# Mutating a nanobody against an actinomycete cupin

The target is a cupin type-2 domain-containing protein from Actinomycetes: MMSTRVVSTAGEGEELTAPDATITVRISGKHTGGAFELFEVDAPRGEAAPPHRTPWPKAYYVVHGRMAVLLDGELHDLSPGSAIVIPPNAPHTFTVHTPSVQFLAFAVGDVMSAFFRDLSSHGLEALGRHGVTQ

The starting binder is a nanobody (VHH): EVQLVESGGGQVETGGSLRLSCQASGSLSDIWAMAWFRQRPGKEREFVATIFLRGGKTTYGSSVKGRFTISRDNAKSTVYLQMNSLKPEDTAVYYCYALSYTGDSWGQGTQVTVSS

Folding the sequences together gives this model.
């Protein structure tokens, strides 16, 4: 039977640290039957990780601040209320234009949280283990 | 883009220490992370340590954690691996690795031999 938690309140959720952002698991795959995860991402001004590909599809929705997403070699400016889809295996990264940005990330499946935990513990070894490539 | 040259390998007794250096040249501003990997005799290449250049965060493989330390000297474009409490199992070719915005690069490797 799927364990369902219908509400995640402010301050709840596992906090994962990436080199380019703080990532909070707001809806865990445990509670969606492995269908998707929802993350709150807080990132400072500047460039994120180098362009990379993930095998899982994602979407971003900007809550505060401004950022640009480089997707398939094209730059997309995002302001609050903007959303973008990252198809599986599409090369992408982002750059934060304001002192910080906060955006939601939706990820299909239940693998994105596992990737960030592994990255936090094992650094670049995690890339190959989760199919993250350039 | 980025070229990597390792140095500092050699032979050392069990319990000893050794410091490897990796000097980077080329498009240095493009480097996002640097790492050490090693290949033990008869084994596949395995992860040793990472340093992320933004913030300087480091991570380590479980077999070396607590004994090895990765660090960087930005003024010299050099990354180091300080290896303490060395064991015969640490005998391997050690490779420097850089992940940059234009791709990745590997060094040619440096031999470390730990004698009993």

On one side of the site, the nanobody meets target loops around Pro19 and Glu47 to Pro50. On the other, it meets the largely helical stretch from Ser121 to Glu125. Numbering runs sequentially along each chain rather than following an antibody scheme.

All structures and binding effects here are computed, not measured. Each round mutates the reference, meaning the best design so far.

## Round 1: T59D

In the binder's CDR2, Thr59 rests against target Ser121, His122 and Gly123 and hydrogen-bonds to the Gly123 backbone. What happens with aspartate there?

The variant is a far poorer predicted binder, and the model cannot place it reliably. A charge may be costly in this close-fitting spot.

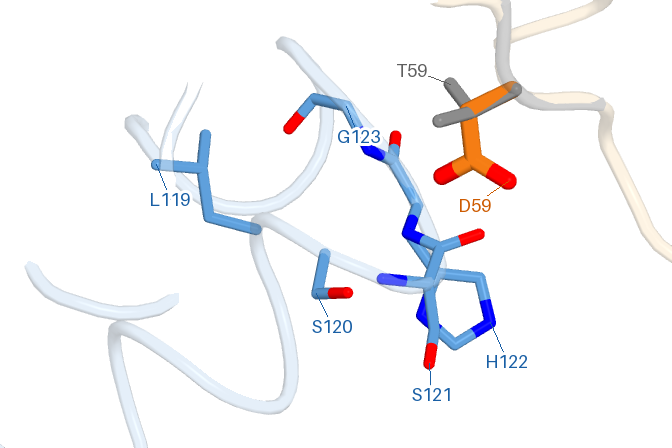
T59D overlaid on the earlier pose, with the old side chain gray, the new one orange and target Leu119 to Gly123 blue. The close-ups each come from a single predicted structure, whose polar contacts are dashed; the text goes by what most predictions agree on, which may be fewer bonds.

## Round 2: T50V

Binder Thr50, also in CDR2, touches target Leu124 and hydrogen-bonds to its backbone. How does valine compare?

The predicted effect is strongly negative, with no dependable pose. Valine has threonine's shape without its hydroxyl, which suggests that the hydrogen bond matters.

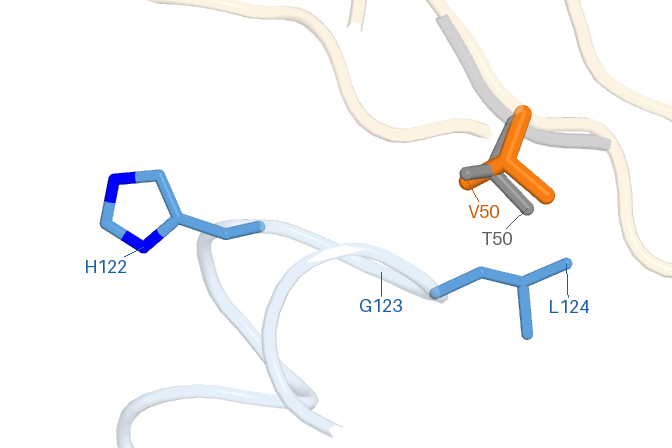
T50V overlaid on the earlier pose, beside target His122, Gly123 and Leu124.

## Round 3: G103S

Gly103 in the binder's CDR3 only grazes target Gln134. What does serine do?

By the model, this variant is less likely to bind, and its placement is uncertain. So faint a contact does not explain the loss, though the loop may need glycine's flexibility.

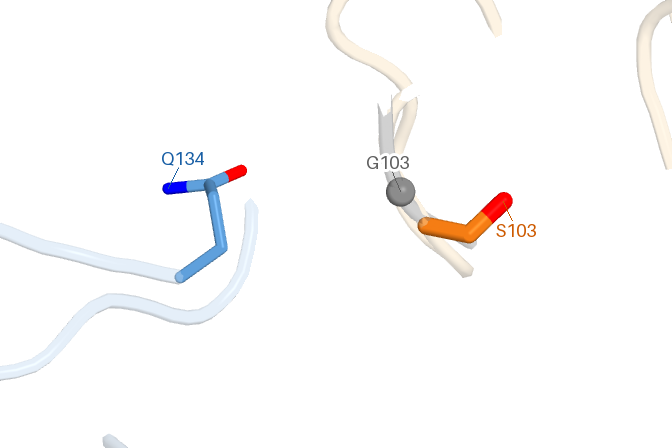
G103S with target Gln134.

## Round 4: K57E

Lys57 in the binder's CDR2 makes only slight contact with target Thr17. What follows from reversing its charge?

The result is a poorer predicted binder with no settled pose. Repulsion from the target's nearby Asp20 is one possible cause.

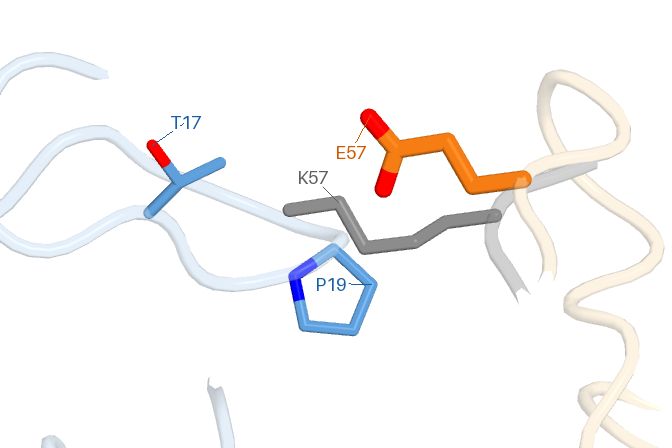
K57E with target Thr17 and Pro19.

## Round 5: T50D

The reference still has Thr50, lying against target Leu124 and bonded to its backbone. How does aspartate fare?

The predicted effect is positive, and T50D enters the reference. Asp50 keeps both interactions. Elsewhere, binder Trp32 gains contact with target Asp20 and Ala48, while binder Phe47 and Leu99 lose target His122 and Leu124, respectively. A carboxylate may accept the backbone hydrogen bond better than a hydroxyl does, whereas valine's side chain cannot accept it at all.

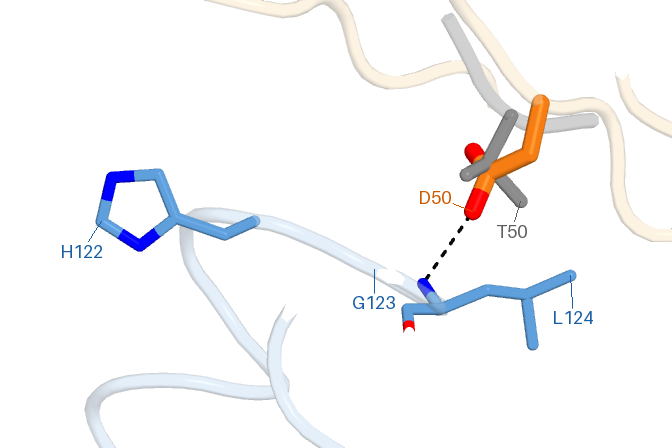
T50D with target His122, Gly123 and Leu124.

## Round 6: K57R + T59L

Binder Lys57 now hydrogen-bonds to the target's Ser120 backbone, and binder Thr59 touches target His122 and Gly123. What if they become arginine and leucine?

Binding becomes much less likely, by the model. Arg57 bonds to the target's Thr17 backbone instead, Leu59 shifts to target Ser120, and binder Phe52 loses target Gly123. The fit around Gly123 seems disturbed, but this round cannot separate the mutations.

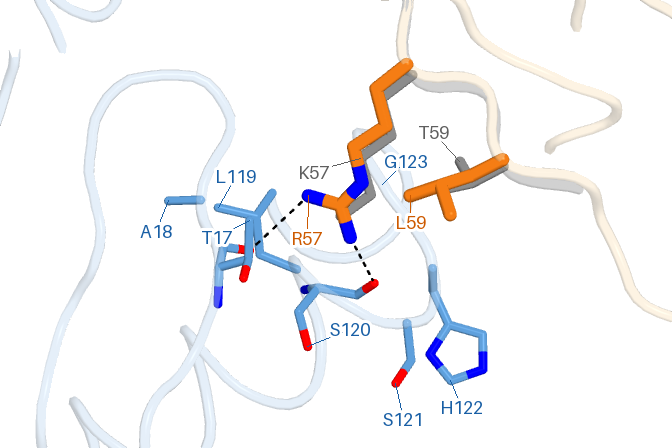
K57R + T59L with target Thr17, Ala18 and Leu119 to Gly123.

## Round 7: D50L

Binder Asp50 contacts target Leu124 and hydrogen-bonds to its backbone. What does leucine make of this position?

It gives a far poorer predicted binder that cannot be placed with confidence. As with valine, hydrophobic contact apparently cannot replace the hydrogen bond.

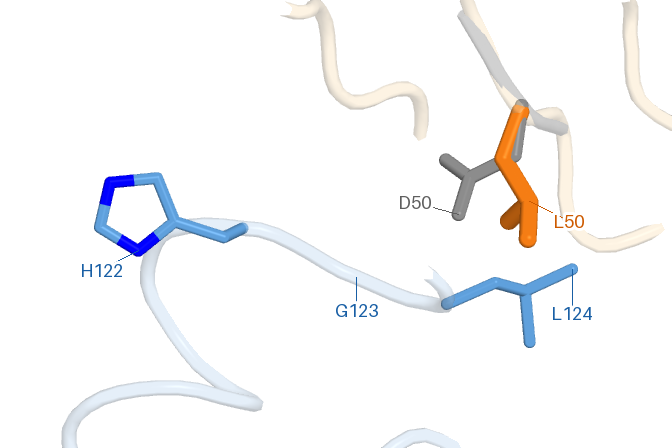
D50L overlaid on the earlier pose, beside target His122, Gly123 and Leu124.

## Round 8: D104S

Asp104 in the binder's CDR3 just brushes target Gln134. How does serine compare?

The variant is a better predicted binder and becomes the reference. Ser104 hydrogen-bonds to Gln134. That residue ends the target chain, so removing a negative charge near the terminal carboxylate may also help.

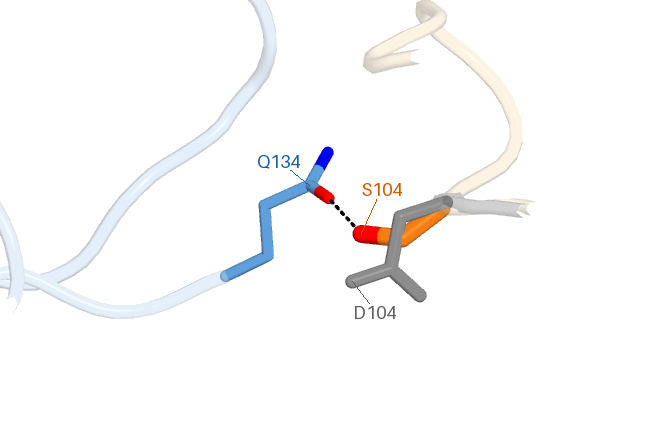
D104S with target Gln134.

## Round 9: D50Y + S100E

Binder Asp50 touches target Leu124 and bonds to its backbone, while the backbone of binder Ser100, in CDR3, bonds to target Gln134. What do tyrosine and glutamate bring?

Their predicted effect is strongly negative, and no reliable pose emerges. Tyrosine may be too bulky beside Leu124, although glutamate could also be responsible.

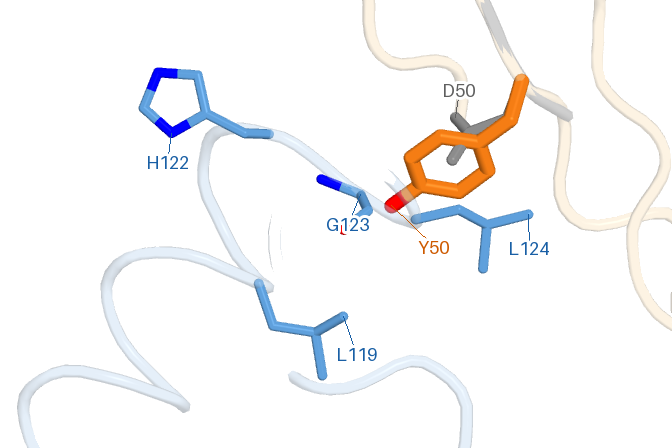
D50Y overlaid on the earlier pose, beside target Leu119 and His122 to Leu124.

## Round 10: G55V + T59S

In the binder's CDR2, Gly55 has no consistent target contact, and Thr59 leans on target His122 and Gly123. What happens when the first grows and the second shrinks?

The model finds this variant more likely to bind, and both mutations carry forward. Val55 reaches target Pro19, while Ser59 touches His122 and hydrogen-bonds to the Gly123 backbone. Binder Leu99 gains target Pro50, and binder Ser100 loses its bond to target Gln134. The benefit could come from the new nonpolar contact, the serine's bond or both.

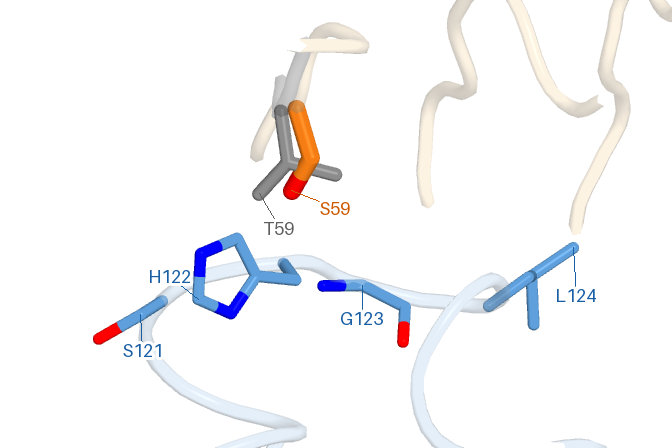
T59S with target Ser121 to Leu124.

## Round 11: S59R + Y101S

Binder Ser59 meets target His122 and the Gly123 backbone. Tyr101, in the binder's CDR3, lies over target Glu47, Ala49 and Pro50 and bonds to the Ala48 backbone. How do arginine and serine fare in their places?

This is a much poorer predicted binder, with no trustworthy pose. Crowding by arginine, loss of the aromatic ring or both could explain it.

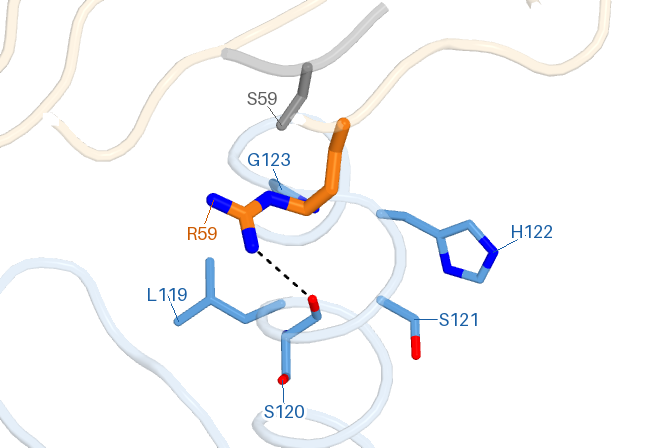
S59R with target Leu119 to Gly123.

## Round 12: V55L

Binder Val55 sits against target Pro19. What does the longer leucine change?

The predicted effect is positive, so V55L joins the reference. Leu55 spans target Pro19, Asp20 and Pro44. Binder Trp32 gains a hydrogen bond to Asp20, and binder Arg54 adds a bond to the target's Arg45 backbone and contact with Gly46. Binder Leu99 loses target Pro50. Leucine's reach probably fills this space better and helps seat its neighbors.

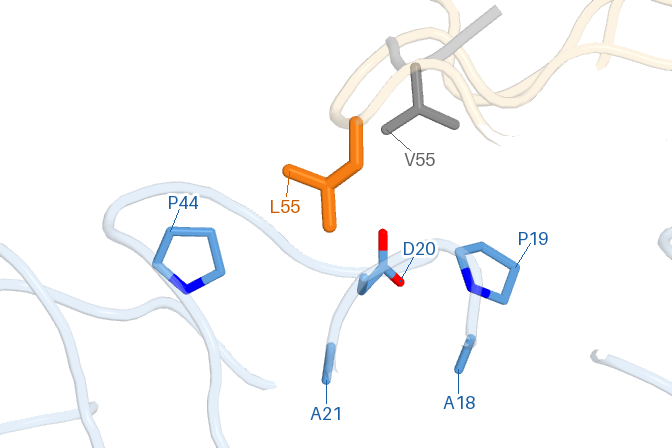
V55L with target Ala18 to Ala21 and Pro44.

## Round 13: R54G + S59F

Arg54, in the binder's CDR2, forms a salt bridge with target Asp20, bonds to the backbones of Pro44, Arg45 and Glu47, and touches Gly46 and Glu47. Binder Ser59 still meets target His122 and Gly123. What follows with glycine and phenylalanine?

By the model, the variant is far less likely to bind. Gly54 makes no lasting contact, and Phe59 touches target Ser120, His122 and Gly123 without serine's hydrogen bond. Binder Trp32 loses target Asp20, and binder Lys57 loses its bond to target Ser120. The lost polar interactions are a likely cause, though neither mutation is isolated.

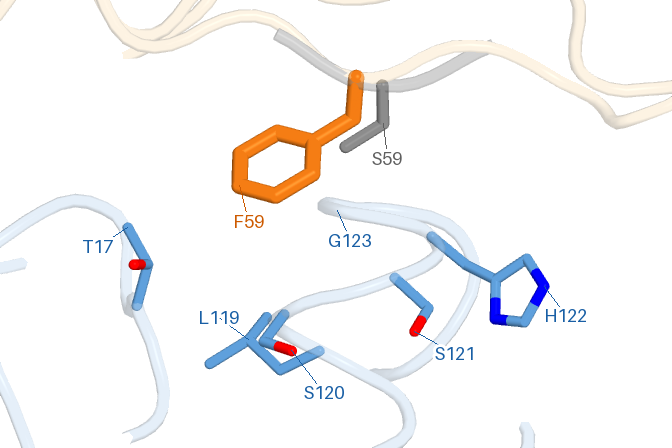
S59F with target Thr17 and Leu119 to Gly123.

## Round 14: K57R

Binder Lys57 runs along target Thr17, Ala18, Pro19 and Ser120, bonding to the Ser120 backbone. What does arginine do on its own?

It makes a poorer predicted binder. Arg57 keeps Thr17 to Pro19 and bonds to the target's Ala18 and Ala21 backbones, but leaves Ser120. Lysine's bridge between the two sides of the site may be worth more than these new bonds.

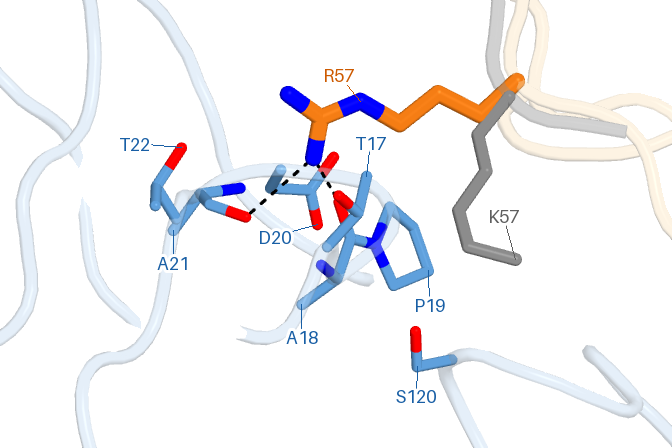
K57R with target Thr17 to Thr22 and Ser120.

## Round 15: S100A

Binder Ser100 now only skims target Pro50. What happens without its hydroxyl?

The predicted effect is about neutral, and the reference keeps serine. Ala100 touches Pro50 just as lightly, so the hydroxyl seems to contribute little.

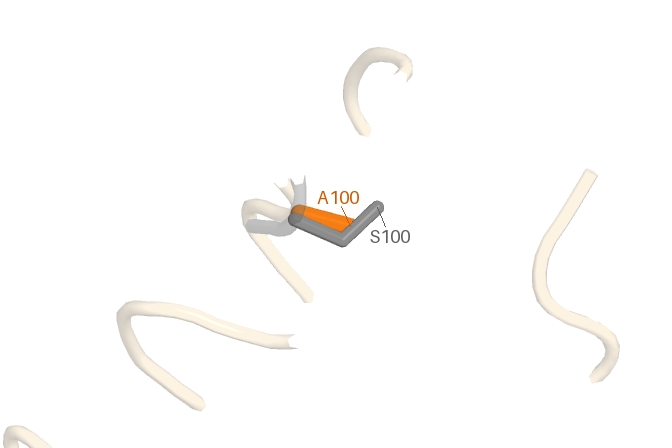
S100A, with no target residue close enough to draw.

## The final design and what the target favors

The best design carries T50D + G55L + T59S + D104S. It is a far better predicted binder than the start, with a confidently modelled interface.

Its sequence is: EVQLVESGGGQVETGGSLRLSCQASGSLSDIWAMAWFRQRPGKEREFVADIFLRLGKTSYGSSVKGRFTISRDNAKSTVYLQMNSLKPEDTAVYYCYALSYTGSSWGQGTQVTVSS

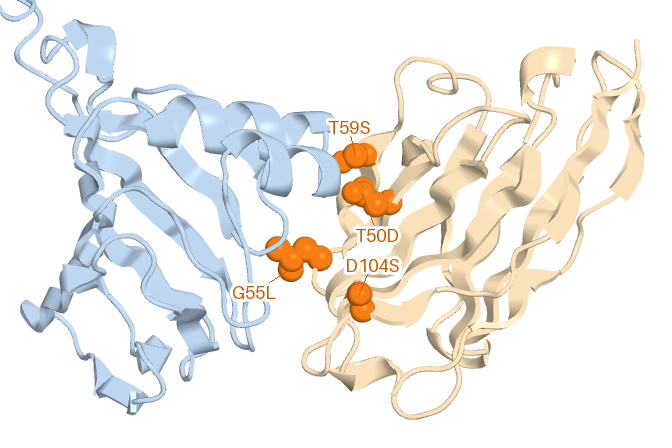
The final complex, with the target pale blue, the binder pale orange and side chains that differ from the start as orange spheres.

The predictions favor a binder that hydrogen-bonds to the target's exposed backbone while covering Pro19, Pro50 and Leu124. Binder Trp32, Phe52, Tyr97 and Tyr101 supply aromatic cover, although none is tested alone.

Facing target Gly123 and Leu124, short polar side chains are favored: aspartate at binder position 50, and serine or threonine at 59. Facing the target's Asp20 and Pro44 loops, the model prefers leucine at binder position 55, beside the salt-bridging Arg54. Lysine at 57 links the two sides. In CDR3, it favors glycine at 103 and serine at 104, though that serine's bond to target Gln134 is not among the final contacts. Binder position 100 accepts serine or alanine.

The predictions argue against hydrophobic residues at binder position 50, aspartate at 59, and glutamate or arginine at 57. Bulk at 59 and removal of Arg54 or Tyr101 also look unfavorable, but that evidence comes only from paired mutations.